# Substitutions in a nanobody against an Hsp90 activator homologue domain

The target was an Activator of Hsp90 ATPase homologue 1/2-like C-terminal domain-containing protein, and the binder was a nanobody (VHH).

Target sequence: MESLFSHLAPDSEPQPEQSGELDPVVCTVVVPSPVAHAFMGFTDHPHLWWPMEDHSVYGAGSHVEFEENLILETADDGRTSIRGTIDDWQPPLSFHASWYLGSTAMWSTELRLAFRAVDGGTEVRLVHDGWEGAEHPAQTRANYAADWPGVLERYVRFMGGASE

Starting nanobody: QWQLVESGGGLVQAGGSLRLSCTASGFTFSDLNLGWYRQTAGNEREWVAFILYTGYTSYADSVKGRFTISRDNAKNTVYLQMNSLKPEDTAVYYCAAAYPIGRRRGREPREYWGQGTPVTVSS

Residues are numbered sequentially along each chain, not by an antibody scheme.

The site combined a stretch of the target's β-strands with a loop carrying Ser103, Thr104, Ala105, Met106 and Trp107. In the starting model, the nanobody's CDR2 lay across target Leu70, Leu72, Ile82 and Thr85, while CDR3 ran past target Ser98 and Ser108. Residues from all three CDRs and the framework met the loop.

Every structure described here was computed, and every gain, loss or lack of change in binding was likewise an estimate rather than a measurement. Each trial was built on, and compared with, the best design up to that point, called the parent.

## Trial 1: tyrosine 56 to methionine

In CDR2, tyrosine 56 was changed to methionine. The tyrosine had rested against target Leu70, Leu72 and Ile82 and hydrogen-bonded to both the side chain and backbone of target Thr80.

Compared with the parent, the substitution produced much looser predicted binding. The nanobody could no longer be placed reliably on the target. Methionine is hydrophobic but has neither a flat ring nor a hydroxyl, so it probably could not reproduce this combination of packing and polar anchoring. The parent was kept.

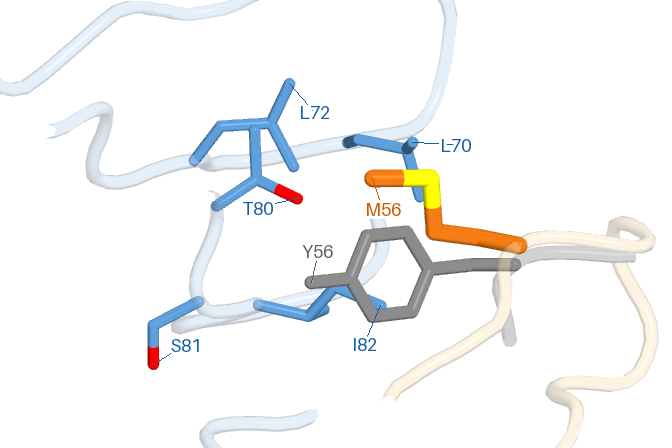
Tyrosine 56 to methionine beside target Leu70, Leu72, Thr80 and Ile82, with the old side chain gray, the new one orange and target residues blue. Dashes in these pictures mark polar contacts in a single prediction; the description keeps to bonds found in a majority of the models.

## Trial 2: tyrosine 56 to phenylalanine and glycine 102 to arginine

Binder tyrosine 56, the partner of target Thr80, became phenylalanine, and glycine 102 in CDR3 became arginine. The glycine's backbone had hydrogen-bonded to target Ser98.

The pair was predicted to be a major setback and was dropped. No dependable binding mode emerged. Phenylalanine lacks the hydroxyl needed to bond with Thr80, while arginine may have crowded or strained a backbone lying close to the target. Either could have been responsible.

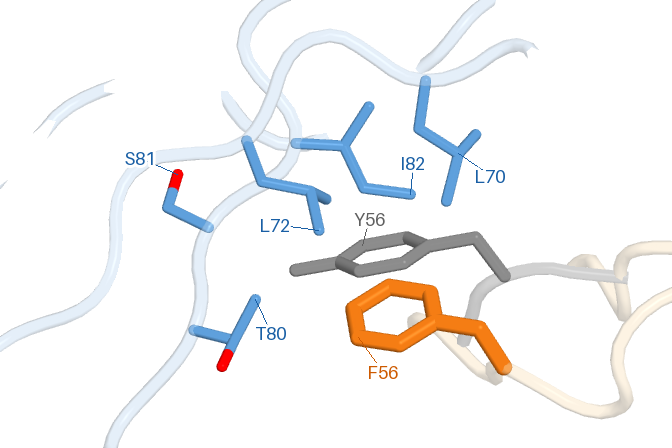
Tyrosine 56 to phenylalanine, with target Leu70, Leu72, Thr80 and Ile82.

## Trial 3: serine 58 to threonine and alanine 97 to arginine

Serine 58 in CDR2 became threonine, and alanine 97 at the base of CDR3 became arginine. They had only grazed target Ser103 and Met106, respectively.

These substitutions left the nanobody a far weaker binder in the prediction, and neither was kept. Its position on the target became uncertain. A long, charged side chain near hydrophobic Met106 seemed the likelier cause, though this trial could not separate the two.

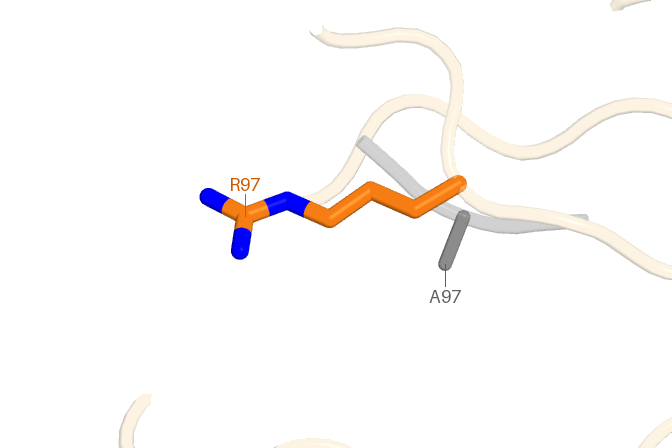
Alanine 97 to arginine, with the parent superimposed on the variant's pose.

## Trial 4: phenylalanine 50 to serine

Phenylalanine 50 in CDR2, whose ring lay against target Ile82 and Met106, was changed to serine.

Introducing serine lowered the computed binding, so the parent stood. The serine made only glancing contact with target Thr104, Ala105 and Met106, although binder Leu52 picked up packing against Ala105. A small polar group probably left the hydrophobic surface between strand and loop poorly covered.

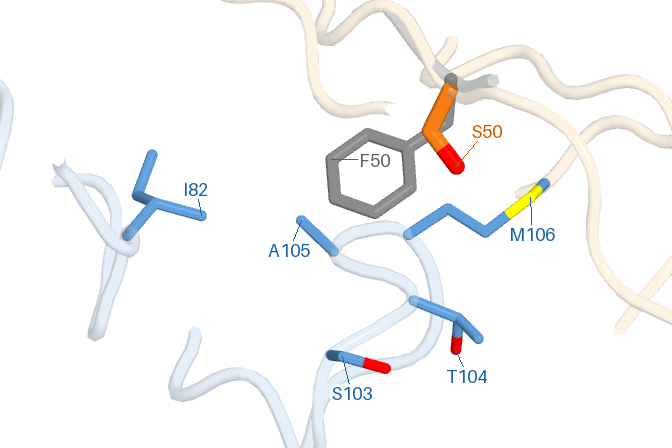
Phenylalanine 50 to serine, with target Ile82 and Ser103 through Met106.

## Trial 5: alanine 96 to methionine

Alanine 96, at the start of CDR3 and just within reach of target Met106, became methionine.

Against the parent, this gave far looser modelled binding and was discarded. There was no trustworthy complex to inspect. The position may have had little spare room, so that a longer side chain disturbed the base of CDR3 or its approach to the target.

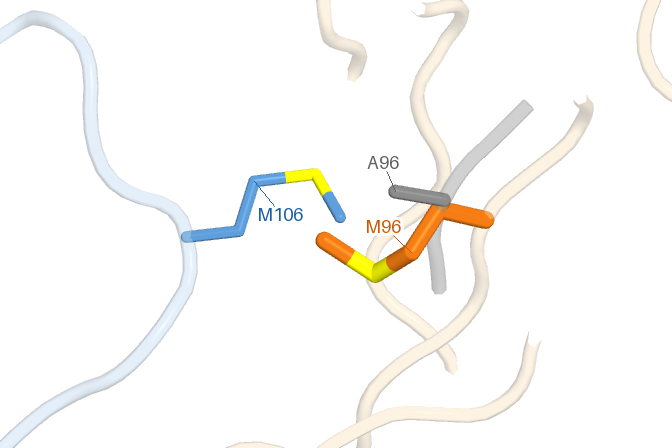
Alanine 96 to methionine, next to target Met106.

## Trial 6: alanine 96 to tryptophan

The same binder alanine, with its marginal contact to target Met106, was changed to tryptophan.

This was a severe predicted setback, again without a well-defined complex, and alanine stayed. A flexible chain and a rigid ring had now fared alike, which suggested that size was the difficulty.

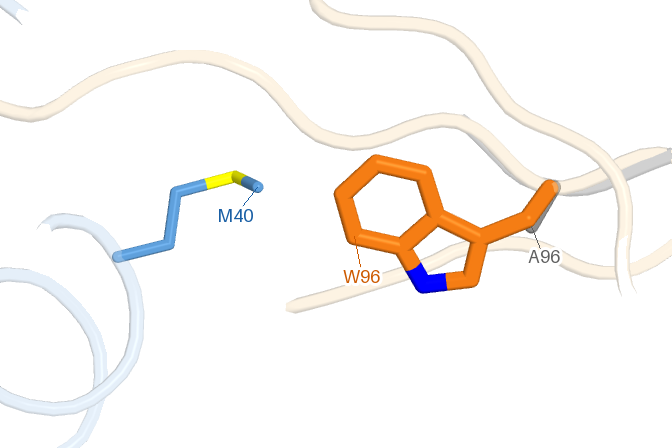
Alanine 96 to tryptophan near target Met40, with the parent overlaid on the variant's pose.

## Trial 7: glycine 35 to asparagine and proline 100 to glutamine

Glycine 35 in CDR1 became asparagine, and proline 100 in CDR3 became glutamine. The glycine had brushed target Met106, and the proline had lightly touched target Ser98, Tyr100 and Ser108.

Together they left a much weaker predicted binder, which was set aside. Its orientation on the target was unresolved. Asparagine may have been too polar beside Met106, or losing proline may have loosened CDR3, but neither effect was isolated.

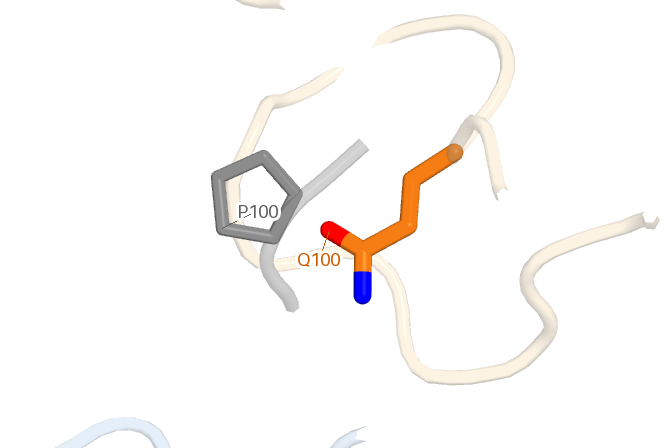
Proline 100 to glutamine, with the parent aligned to the variant's pose.

## Trial 8: isoleucine 101 to histidine and arginine 110 to serine

In CDR3, isoleucine 101 became histidine and arginine 110 became serine. The isoleucine had contacted target Ser98, Ser108, Thr109, Glu110 and Gly130, its backbone hydrogen-bonding to Ser108. The arginine had leaned on target Trp107 and Gly133.

Introducing the pair raised predicted binding, and this design became the parent. Binder His101 made backbone hydrogen bonds to both target Ser98 and Ser108 while still packing against Thr109 and Glu110. Binder Ser110 hydrogen-bonded to the backbone of target Glu132. Elsewhere, binder Trp113 met target Trp107, and binder Ala98 lost its packing with target Met106. The new residues plausibly suited this rather polar side of the site, though neither could be credited alone.

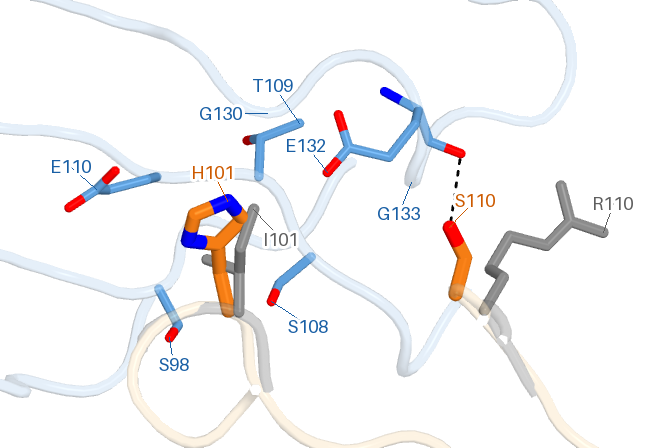
Isoleucine 101 to histidine and arginine 110 to serine, with target Ser98, Ser108 through Glu110, Gly130, Glu132 and Gly133.

## Trial 9: alanine 97 to tryptophan

Binder alanine 97, still in slight contact with target Met106, was changed to tryptophan.

Relative to the new parent, this produced much looser computed binding and was not retained. The model settled on no reliable arrangement. As arginine had featured in a similar result, bulk at this position was a plausible common cause.

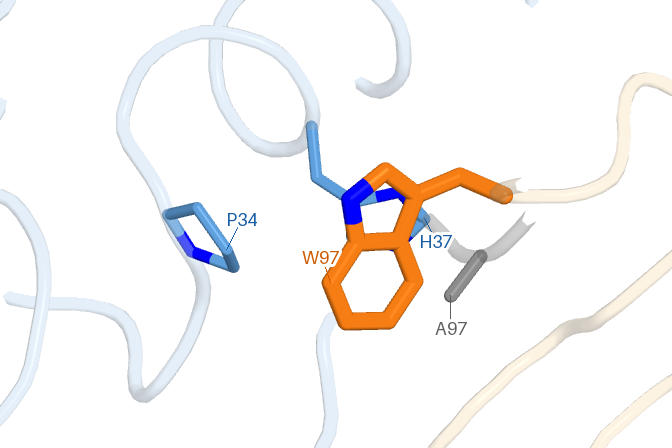
Alanine 97 to tryptophan near target Pro34 and His37, with the parent superimposed on the variant's pose.

## Trial 10: phenylalanine 50 to leucine and proline 100 to serine

Binder phenylalanine 50 became leucine, and proline 100 became serine. In this parent the phenylalanine covered target Ile82, Thr104, Ala105 and Met106, while the proline skimmed target Ser98, Tyr100 and Ser108.

The combination was predicted to be a wash, so the parent remained. Leu50 kept only the contacts with target Thr104 and Ala105, and binder Ser100 packed against target Tyr100. Binder Tyr37 shifted from target Trp107 to Met106, which binder Ala98 also regained. These contacts may have offset the loss of the ring, with leucine preserving hydrophobic character that serine at position 50 had lacked.

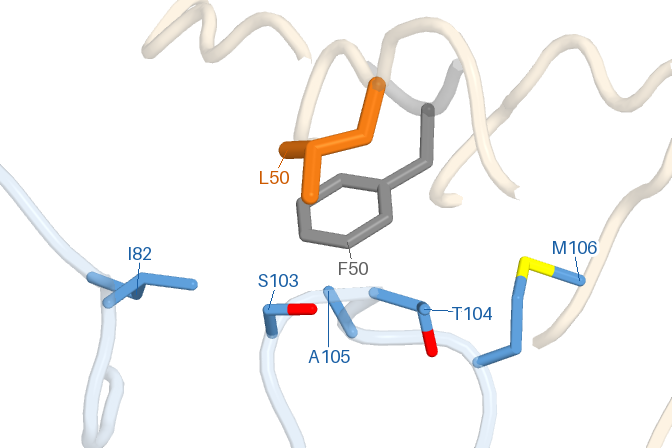
Phenylalanine 50 to leucine, with target Ile82 and Ser103 through Met106.

## Trial 11: histidine 101 to proline

Binder histidine 101 was changed to proline. It had made backbone hydrogen bonds to target Ser98 and Ser108 and lain against Thr109 and Glu110.

Proline left the nanobody a far weaker binder by computation, and histidine was retained. The proline still packed against target Ser98, Ser108 and Thr109, but the position's hydrogen bonds disappeared. So did those from binder Gly102 to target Ser98 and from binder Arg104 to the backbone of target Ser108. Proline has no amide hydrogen and restricts backbone geometry, so it probably pulled this whole stretch out of alignment.

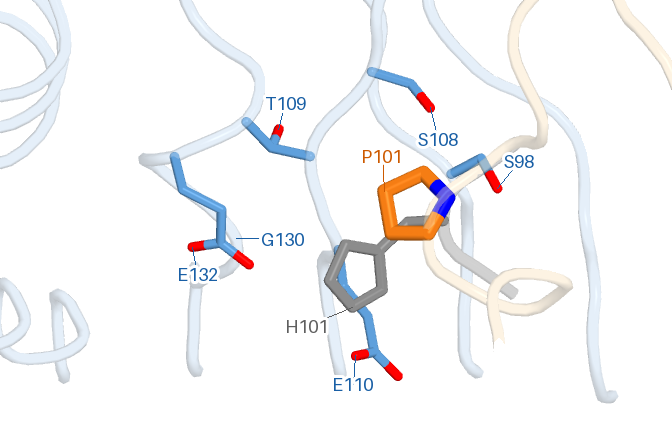
Histidine 101 to proline, with target Ser98, Ser108 through Glu110, Gly130 and Glu132.

## Trial 12: glycine 35 to isoleucine

Binder glycine 35, which scarcely reached target Met106, became isoleucine.

Introducing isoleucine raised the modelled binding, and the variant became the parent. The new side chain packed against target Ala105 and Met106. Around it, binder Asn33 gave up its packing and hydrogen bond with Met106 for contact with Ala105. Binder Tyr37 exchanged a hydrogen bond to the backbone of target Thr104 for packing with Met106, and binder Trp47 gained a hydrogen bond to target Ser103. Isoleucine probably filled a space beside the loop's nonpolar side chains, a role for which the asparagine of trial 7 would have been less suited.

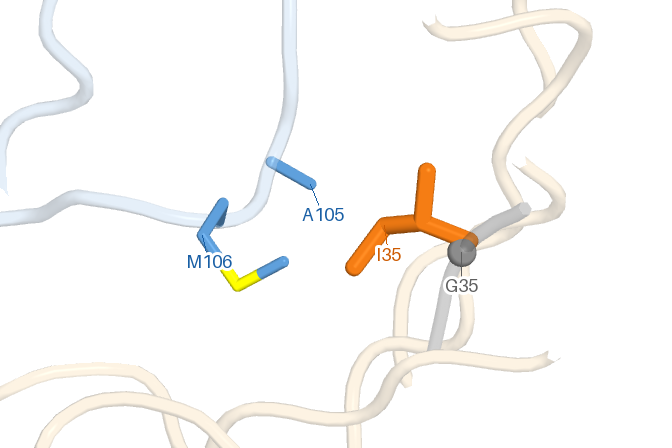
Glycine 35 to isoleucine, with target Ala105 and Met106.

## Trial 13: threonine 54 to leucine

Threonine 54 in CDR2, which in this parent rested on target Leu70, was changed to leucine.

The substitution produced predicted binding roughly equivalent to the parent's and was not carried forward. Leucine touched target Asn69 and Thr85 as well as Leu70. The added neighbours were polar, which may explain why more hydrophobic bulk brought no clear benefit.

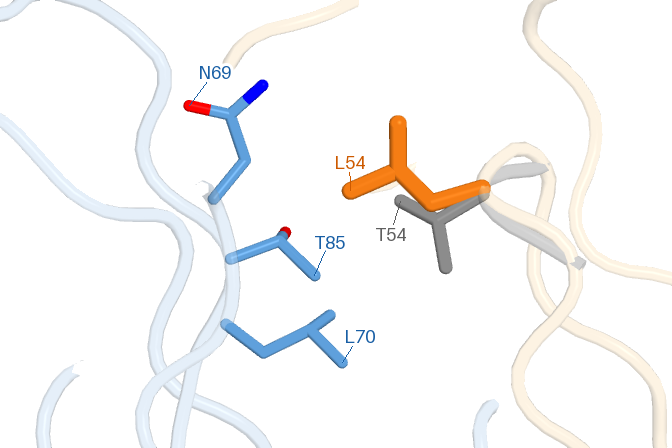
Threonine 54 to leucine, with target Asn69, Leu70 and Thr85.

## Trial 14: leucine 52 to tyrosine

Leucine 52 in CDR2, seated against target Ile82, became tyrosine.

The prediction made this a large setback, and leucine stayed. No convincing docked position was found. Binder Phe50 and Tyr56 also converged on Ile82, so a further aromatic ring may have overcrowded the cluster.

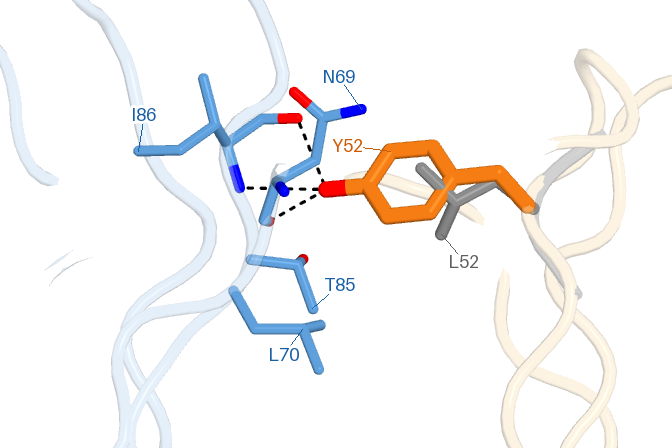
Leucine 52 to tyrosine near target Asn69, Leu70, Thr85 and Ile86, with the parent overlaid on the variant's pose.

## Trial 15: alanine 97 to arginine

Binder alanine 97, at the fringe of target Met106, was changed to arginine, this time alone.

It left a much weaker predicted binder with no secure placement, and the parent was kept. Arginine was thus sufficient for the loss in this parent, without the threonine of trial 3. Taken with tryptophan, it suggested that position 97 needed a small side chain.

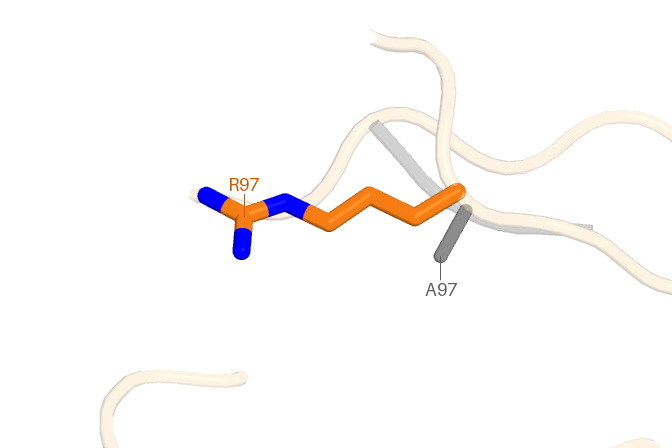
Alanine 97 to arginine, with the parent aligned to the variant's pose.

## Trial 16: arginine 104 to leucine

Arginine 104 in CDR3 was changed to leucine. In this parent it made only faint contact with target Met106, Ser108 and Gly133.

Introducing leucine sharply lowered expected binding, and the substitution was rejected. The complex could not be modelled with confidence, and the parent's sparse contacts did not explain why. The arginine might have supported the shape of CDR3 or complemented the target's overall negative charge.

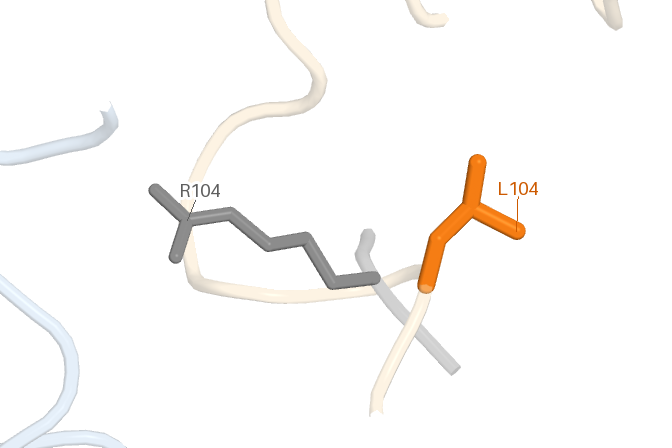
Arginine 104 to leucine, with the parent superimposed on the variant's pose.

## The final design

The best design was the one from trial 12. It carried glycine 35 to isoleucine, isoleucine 101 to histidine and arginine 110 to serine. It was predicted to bind far better than the starting nanobody, with a confidently modelled interface.

Final nanobody: QWQLVESGGGLVQAGGSLRLSCTASGFTFSDLNLIWYRQTAGNEREWVAFILYTGYTSYADSVKGRFTISRDNAKNTVYLQMNSLKPEDTAVYYCAAAYPHGRRRGREPSEYWGQGTPVTVSS

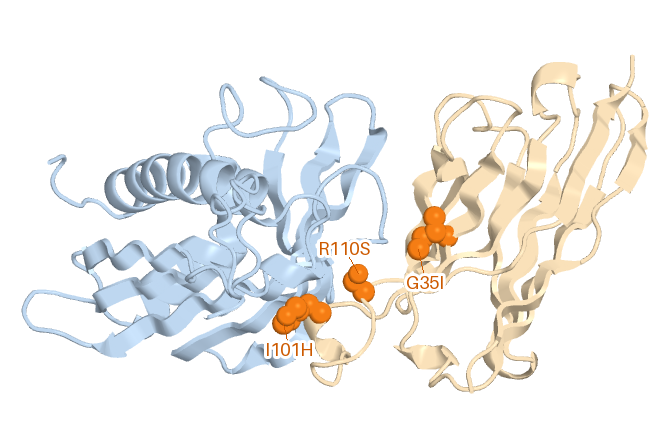
The whole final complex, with the target pale blue, the binder pale orange and the side chains that differ from the start as orange spheres.

## What this target wants from a binder

The predictions favored a hydrophobic surround for the target loop from Ser103 to Met106. Binder Ile35, Tyr37, Trp47, Phe50, Ala98 and Trp113 supplied most of it, with Asn33 hydrogen-bonding to nearby target Tyr100. Isoleucine at 35 was the one gain traceable to a single substitution. Position 50 appeared to need a sizeable nonpolar residue: serine fell short, while leucine was tolerated alongside serine at 100.

On the strands, the models favored binder Tyr56, which combined ring packing with hydrogen bonds to target Thr80, and an aliphatic Leu52 against target Ile82. Binder position 54 accepted either threonine or leucine. In CDR3, they favored a backbone at 101 and 102 able to hydrogen-bond to target Ser98 and Ser108, with the polar His101 and Ser110 taken as a pair.

The predictions argued against bulky residues at binder positions 96 and 97, tyrosine at 52, methionine at 56, proline at 101 and leucine in place of Arg104. Light contact was a poor guide to which residues were free to change: binder Gly35, Ala96 and Ala97 all lay at the edge of target Met106, yet only position 35 accepted a larger side chain among those tried.